Interviewer: The target is acyl carrier protein from Listeria: MDNLKGQQVFLTLKEFIVDIIGEDVAEFIEIAPSSRFVQDLEMDSIQIVVFAEKVKKEYDMSTKFVGWISKKSMRKIMNMTVGDVVEFIVHKQ

The starting nanobody, numbered sequentially along its chain, is: QVQLQESGGGLVQPGGSLRLSCAASGSTFGISPMGWYRQDPGKGRELVALITSSGLMLYAGSVKGRFTISRDNAKNTVYLEMSSLKPEDTAVYYCNAVDIGKGGGRREFWGQGTQVTVSS

The two are predicted to dock like this:
């Protein structure tokens, strides 16, 4: 993720994640584009849907984002990274 | 403090339908995701469906296409329309409501559960 737009989106998503997991927890983990929501950030389904709602509201992505998430198998969601969401947002425009 | 009241469970034949309701009362401001979990004897609770206040929905793969979650924000009530019910859907269904506050604070509320039994 080397372009300026992608970097700006990542920082916004990181802020959402910190708001959800809390600053105390965020001090002990790395939040990077390669971070997986489930395996690395240890987010549960509730935290993930709250994150998805923040993304939907921020980027006005109600149809495309919900459709994208809804098509993924549970295994693919478990391996999803923050960078995957950044790329989706950047390419959706 | 938030209280959740489930209703609509019962006994139904395979292929049948049920509609579960869950009404939230009390200090409901800030509650966004609500939904349903279910529990078989000897297993932990598994997610069935979640819905946010803005209508974003998540379903477990085993119920997708058969169950529909919906929400009435004015009544603070969430519904689960269950169709094409199978014996493996037999479980206690629990309503869940969550508010994740700033700083990672998490308020989580559960109903007492409603039994759904699918049997011939």
């Amino acid at each position: 993720m080397d372009n300026l737009k992608g970097q700006q989106v990542f920082l916004t998503l990181k802020e959402f994640i910190v708001d959800i997991i809390g600053e105390d927890v965020a001090e002990f983990i790395e939040i990077a584009p390669s971070s997986r929501f489930v395996q690395d950030l240890e987010m549960d389904s509730i935290q993930i849907v709250v994150f998805a709602e923040k993304v939907k509201k921020e980027y006005d992505m109600s149809t495309k984002f919900v459709g994208w998430i809804s098509k993924k198998s549970m295994r693919k969601i478990m391996n999803m990274t923050v960078g995957d969401v950044v790329e989706f947002i950047v390419h959706k425009q | 403090q938030v209280q959740l009241q489930e209703s609509g469970g019962g006994l139904v034949q395979p292929g049948g339908s049920l509609r579960l309701s869950c009404a939230a009362s009390g200090s409901t401001f800030g509650i966004s995701p609500m939904g349903w979990y279910r529990q078989d004897p000897g297993k932990g609770r598994e997610l069935v469906a979640l819905i946010t206040s803005s209508g974003l929905m998540l379903y477990a793969g085993s119920v997708k296409g058969r169950f529909t979650i919906s929400r009435d924000n004015a009544k603070n009530t969430v519904y689960l329309e269950m169709s094409s019910l199978k014996p493996e859907d037999t479980a206690v269904y629990y309503c869940n409501a969550v508010d994740i506050g700033k700083g990672g604070g998490r308020r989580e509320f559960w109903g007492q559960g409603t039994q759904v039994t699918v049997s011939s």

Designer: All structures and effects on binding here are computed predictions, not measurements.

Interviewer: Tell me whether S54->G + L56->V, in the binder's CDR2, leaves predicted binding better or worse.

Designer: Better, and this becomes the baseline. Glycine gives up serine's side-chain hydrogen bonds to target E53 and K56, but has backbone bonds with both. Valine keeps target A52 and trades V49 and V66 for E53. Smaller side chains may let the loop settle against the helix, though I can't separate the two mutations.

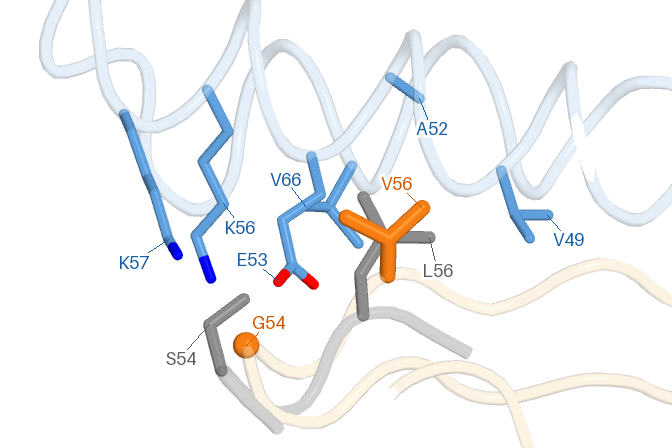
S54->G + L56->V near target A52, E53 and K56, with old side chains gray, new ones orange and target residues blue. These views use one predicted model apiece and draw its polar contacts as dashes; the description keeps to bonds found in a majority of the models.

Interviewer: Could G54->S + G103->A cost the binder some grip?

Designer: Yes, the predicted grip loosens. Serine regains its hydrogen bond to target E53, yet binder I100 loses target I46 and Q47. In CDR3, position 103 only grazes target D19 and G22 either way. A local gain may be costing packing elsewhere.

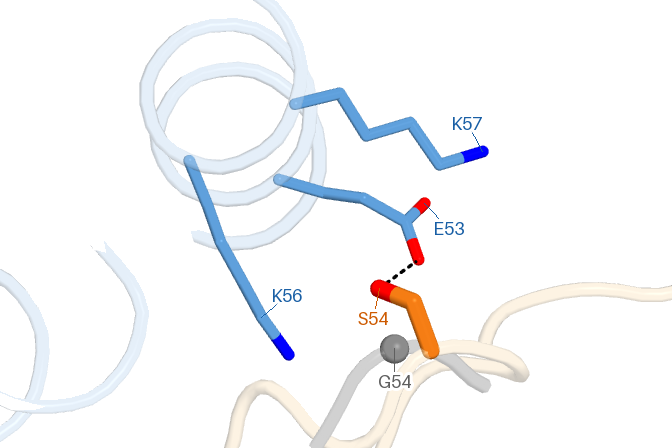
G54->S beside target E53, K56 and K57.

Interviewer: How does binding shift, if at all, with S32->D + I100->M?

Designer: It shifts upward in the prediction, and both mutations join the baseline. The contacts don't explain why. In CDR1, aspartate puts a negative charge near target E53, normally unfavorable, while methionine in CDR3 keeps target V50 but gives up I46 and Q47.

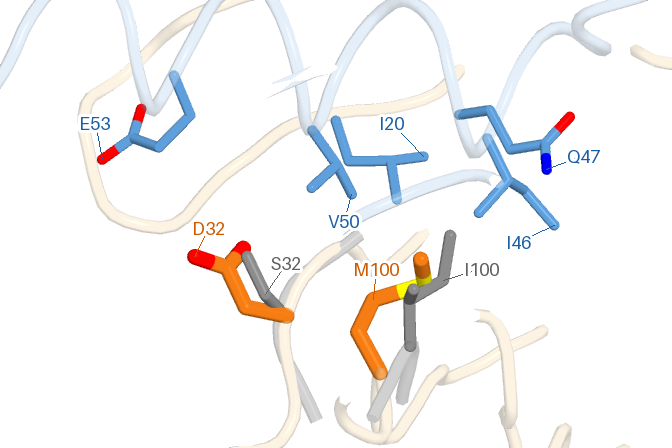
S32->D + I100->M with target I46, Q47, V50 and E53.

Interviewer: Would G54->N + N96->Y be a gain or a loss?

Designer: A large predicted loss. Asparagine presses against target E53 and K56, and the CDR3 tyrosine packs against target I46, which N96 only brushes. Meanwhile, binder T52 loses target V49 and binder V98 loses I46, so the added bulk may displace existing packing.

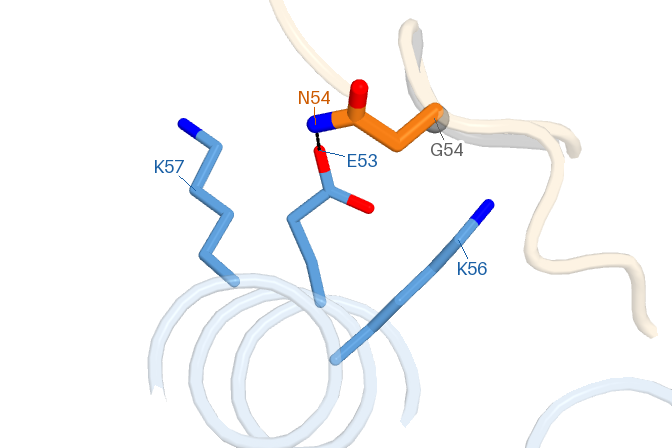
G54->N beside target E53, K56 and K57.

Interviewer: Does Y59->F + R106->K bind better or worse than the baseline?

Designer: Neither; predicted binding looks about equal, so the baseline stays. Lysine in CDR3 preserves arginine's salt bridge to target D44 and its contact with I46, suggesting either positive side chain serves. Removing the hydroxyl at binder position 59 sacrifices only a faint touch on target M74.

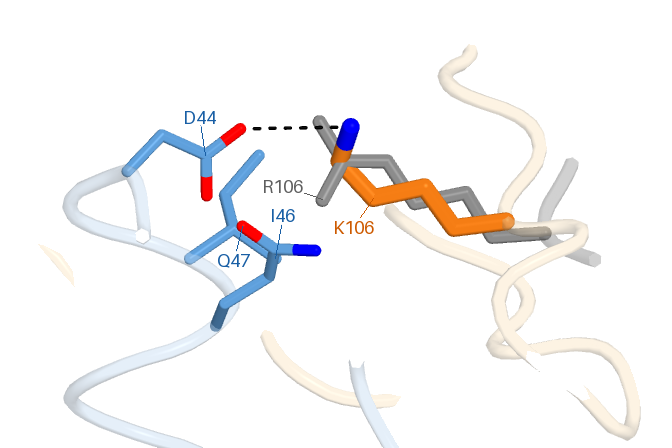
R106->K with target D44, I46 and Q47.

Interviewer: Could T52->I + Y59->K weaken the hold?

Designer: Yes, the modelled hold weakens sharply. In CDR2, isoleucine lacks the hydroxyl that threonine offers target E53, and that hydrogen bond disappears. So do the bonds from binder G54 to E53 and binder K64 to target S70. Position 59 stays marginal, so I suspect the missing hydroxyl.

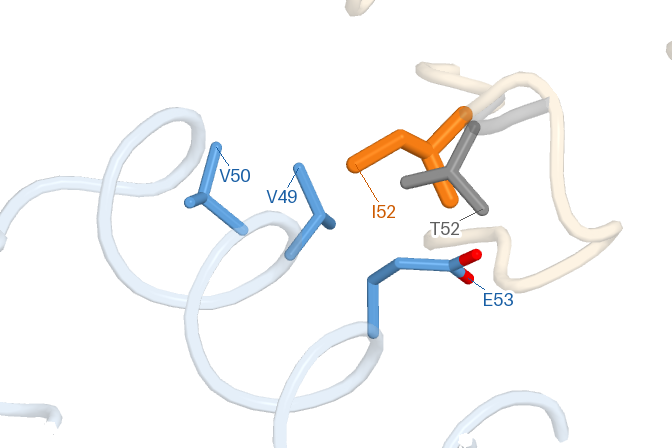
T52->I with target V49, V50 and E53.

Interviewer: Which way, if any, does S53->A + V98->M move binding?

Designer: Downward, by prediction. Binder position 53 hardly meets target E53 before or after. Methionine in CDR3 covers target I46 as valine does, but binder R106 loses its contact there, perhaps crowded out by the longer side chain.

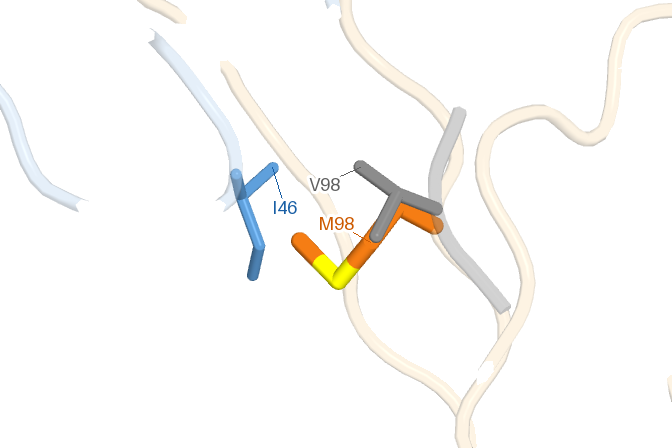
V98->M beside target I46.

Interviewer: Is L50->T + R106->Y a gain or a loss?

Designer: A computed loss. In CDR2, leucine spans target S45, I46 and V49, whereas threonine reaches only V49. Tyrosine hydrogen-bonds to target D44 and adds packing, but cannot form the salt bridge. Reduced hydrophobic cover and the missing charge could both matter.

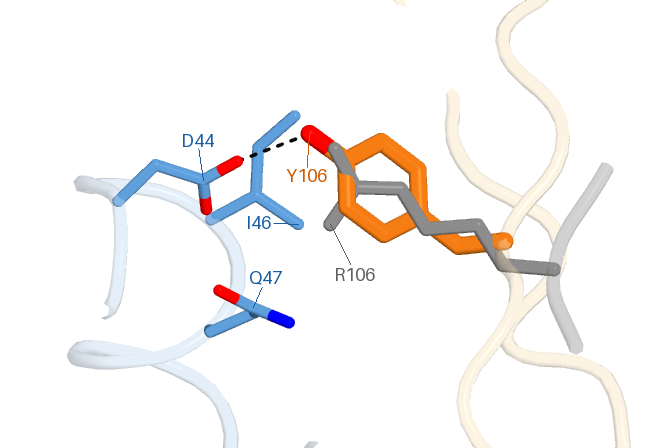
R106->Y with target D44, I46 and Q47.

Interviewer: Tell me whether P33->I + M100->I leaves binding better or worse.

Designer: Far worse, as modelled, and the contacts offer little explanation. Binder position 33 still meets target I46 and V49, and position 100 still meets V50. Proline's rigid ring may be shaping CDR1, but that is conjecture.

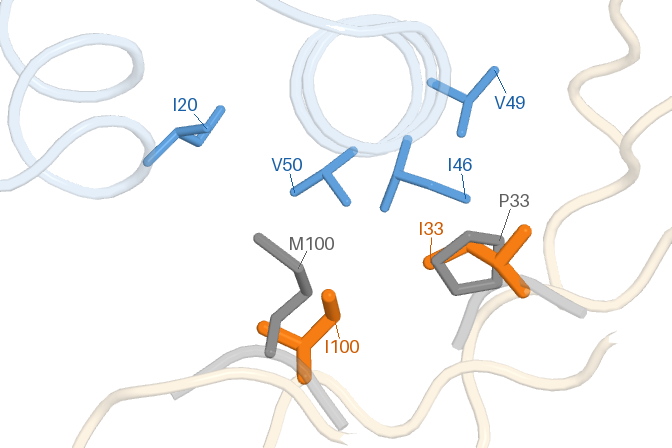
P33->I + M100->I with target I20, I46, V49 and V50.

Interviewer: Might G54->N + K102->N cost some grip?

Designer: Yes, the grip is expected to loosen. Asparagine replaces glycine's backbone bond to target E53 with a side-chain one. In CDR3, position 102 loses a glancing contact with target D19, and binder E108 comes near the likewise negative target D44. Both steps with N54 fare poorly, though neither tests it alone.

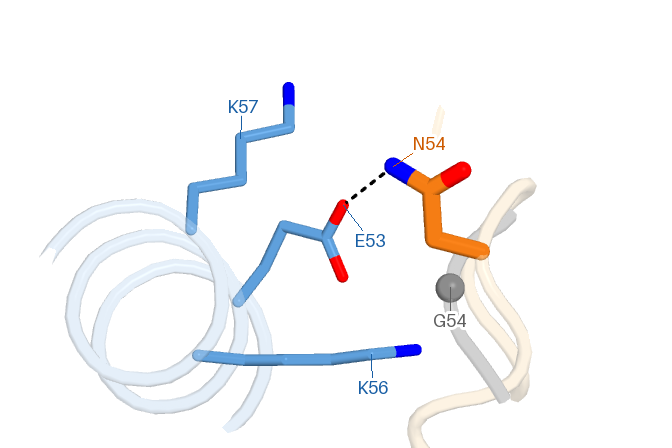
G54->N near target E53, K56 and K57.

Interviewer: How does binding respond to P33->Y + G103->V?

Designer: Predicted binding falls steeply. The binder has no reliable placement, so I can't describe new contacts. Proline sits against target I46 and V49, where tyrosine may not fit, and valine could also restrict a flexible stretch of CDR3.

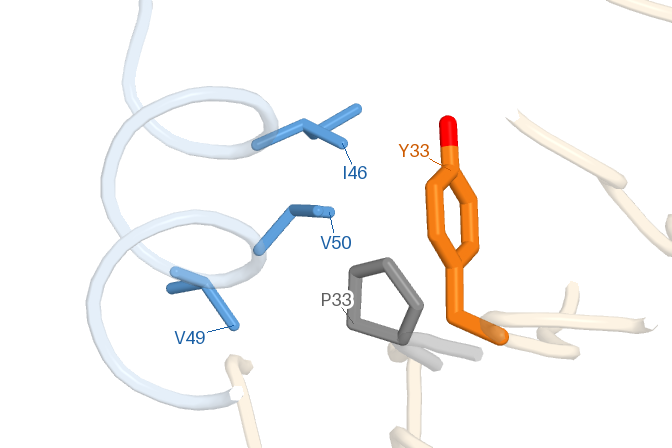
P33->Y with target I46, V49 and V50.

Interviewer: Would G55->W + V56->Y be a gain or a loss?

Designer: A large loss in the prediction. Tyrosine extends beyond valine's contact with target A52 to V49, V66 and I69, while tryptophan finds no steady partner where glycine skims target E53 and V66. Broader packing may not compensate for distorting a compact CDR2 turn.

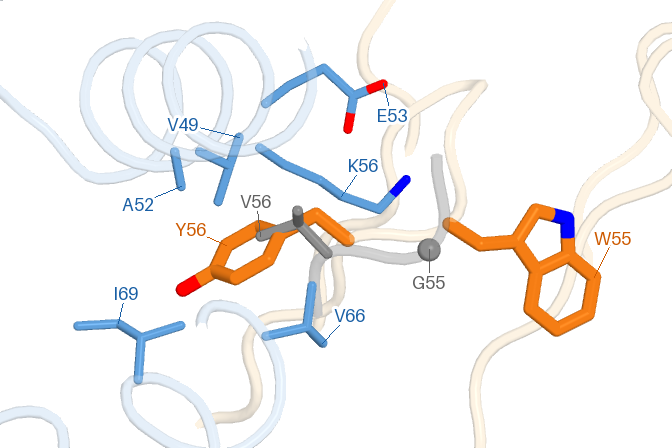
G55->W + V56->Y with target V49, A52, V66 and I69.

Interviewer: Is binding better or worse with T52->S + M100->I?

Designer: Neither; it is predicted to be about level, and the baseline stands. Serine loses threonine's packing against target V49 but keeps the hydrogen bond to E53, which binder S53 now also bonds. Isoleucine retains target V50. At position 52, the hydroxyl seems more important than the methyl.

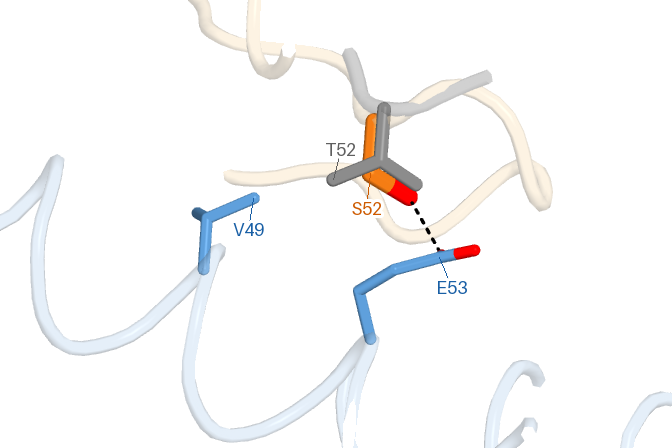
T52->S beside target V49 and E53.

Interviewer: Could G104->L + R106->K loosen the grip?

Designer: Yes, the computed grip slackens. Binder G104 bonds backbone to backbone with target D19, and leucine loses that link. K106 keeps the bridge to target D44, and binder K102 gains one to D19. Since an earlier step tolerates K106, losing glycine is the likelier cause.

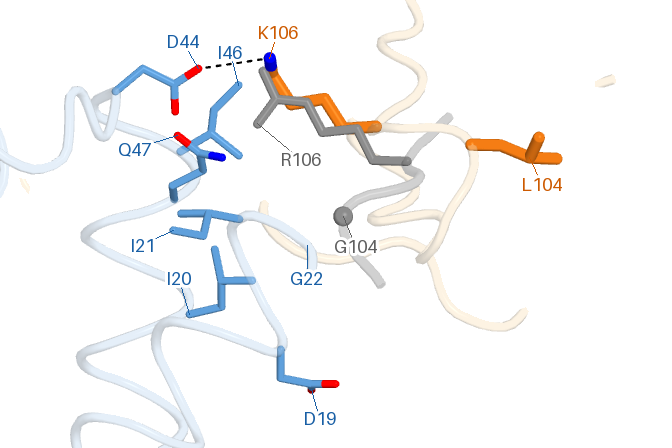
G104->L + R106->K with target D19, D44 and I46.

Interviewer: How does binding shift, if at all, with T52->S + V56->L?

Designer: It shifts downward in the model. Serine keeps its bond to target E53, while leucine spreads from target A52 onto E53, K56 and V66. With S52 tolerated earlier, I infer that position 56 prefers a compact side chain.

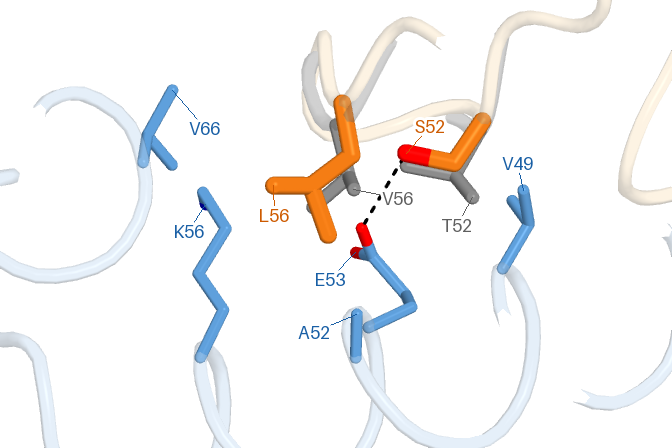
T52->S + V56->L with target A52, E53, K56 and V66.

Interviewer: Does G54->D + L58->Y bring a gain or a loss?

Designer: A large predicted loss. Aspartate keeps the backbone bonds and adds a salt bridge to target K56, but also sits near negative E53. Tyrosine, also in CDR2, keeps target V49 while losing leucine's contacts with S45 and M74. Repulsion, crowding and lost packing are all plausible.

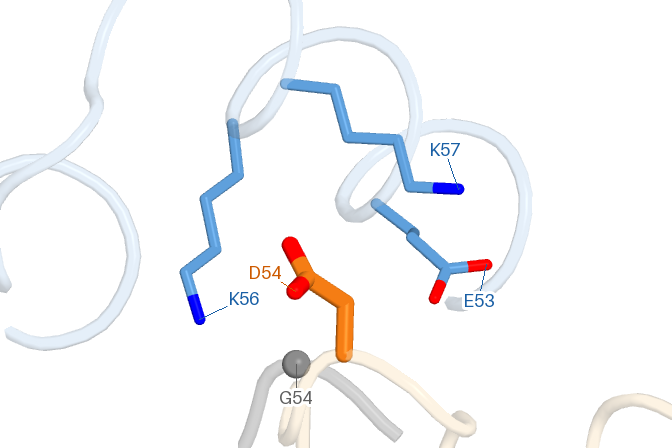
G54->D beside target E53, K56 and K57.

Interviewer: Tell me whether T52->S + M57->T binds better or worse than the baseline.

Designer: Better, by prediction, and it becomes the new baseline. Methionine in CDR2 scarcely reaches target S70, whereas threonine bonds to it through both backbone and side chain. Serine maintains the bond to target E53. Other steps with S52 bring no gain, so the S70 link probably helps, though T57 is never tested alone.

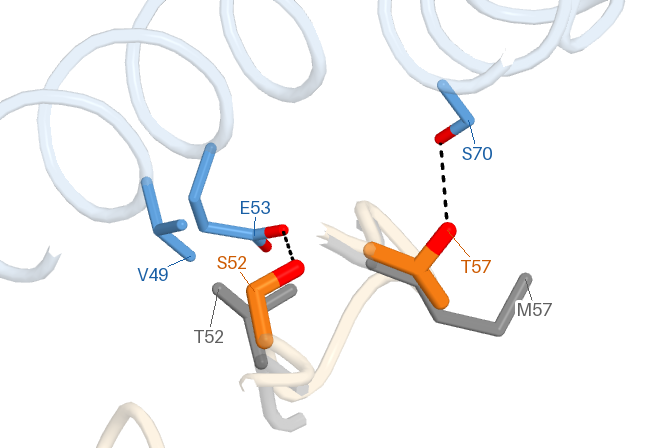
T52->S + M57->T with target V49, E53 and S70.

Interviewer: Could I51->R + V56->L cost the binder some hold?

Designer: Yes, a great deal of its predicted hold. Arginine loses isoleucine's light touch on target V49, and leucine again reaches past A52 to E53 and V66. Binder G54 loses its backbone bond to target E53, and binder T57 its side-chain bond to S70, suggesting CDR2 is pushed out of position.

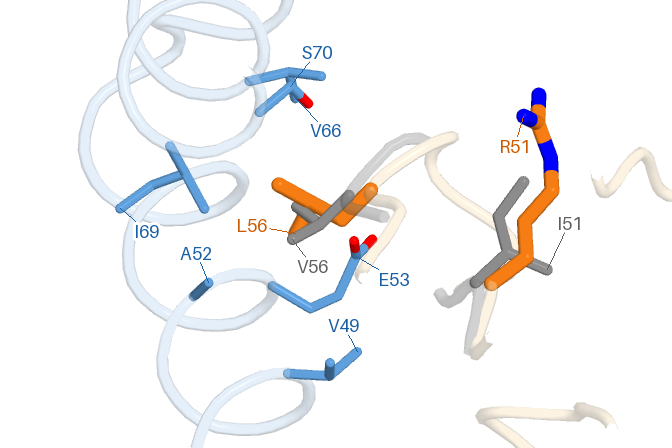
I51->R + V56->L with target V49, A52, E53, V66 and S70.

Interviewer: Which way, if any, does S52->K + L58->F move binding?

Designer: Far downward in the prediction, with no dependable bound arrangement to inspect. Lysine replaces a small hydrogen-bond partner of target E53, and phenylalanine replaces a leucine fitted against target S45, V49 and M74. Either may be too bulky, however suitable lysine's charge looks.

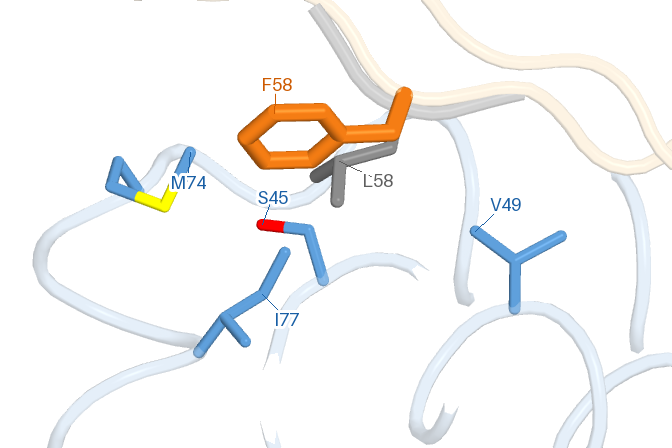
L58->F laid onto the earlier design's pose, with target S45, V49, M74 and I77.

Interviewer: Which design comes out best overall?

Designer: The one carrying S32->D + T52->S + S54->G + L56->V + M57->T + I100->M. It is predicted to bind far better than the start, with a confidently modelled interface. Its sequence is: QVQLQESGGGLVQPGGSLRLSCAASGSTFGIDPMGWYRQDPGKGRELVALISSGGVTLYAGSVKGRFTISRDNAKNTVYLEMSSLKPEDTAVYYCNAVDMGKGGGRREFWGQGTQVTVSS

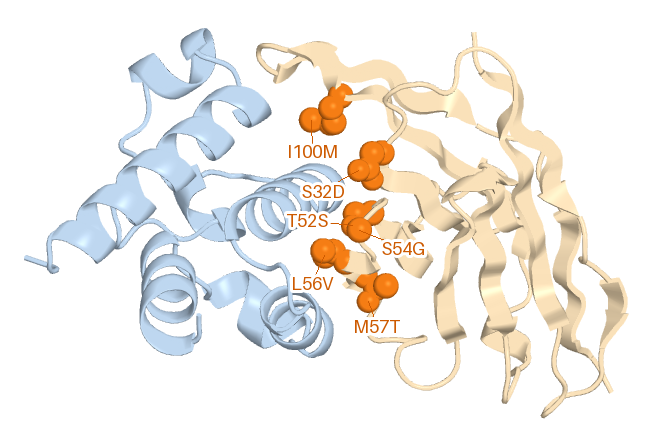
The final complex, with the target pale blue, the binder pale orange and side chains that differ from the start as orange spheres.

Interviewer: What does this target want from a binder?

Designer: The predictions favor a compact CDR2: a small hydroxyl side chain at 52 and glycine at 54 for bonding to target E53, valine at 56 against target A52, and threonine at 57 for target S70. They favor covering the target's hydrophobic I46, V49, V50 and M74 with binder P33, L50, L58, V98 and methionine, or perhaps isoleucine, at 100. Binder position 106 does best with arginine or lysine facing target D44.

Because the mutations come in pairs, each preference is an inference. Still, the predictions argue against enlarging binder positions 52 and 54 through 56, putting aromatics at 58, or replacing P33 or G104, even when the larger residue makes extra contacts of its own.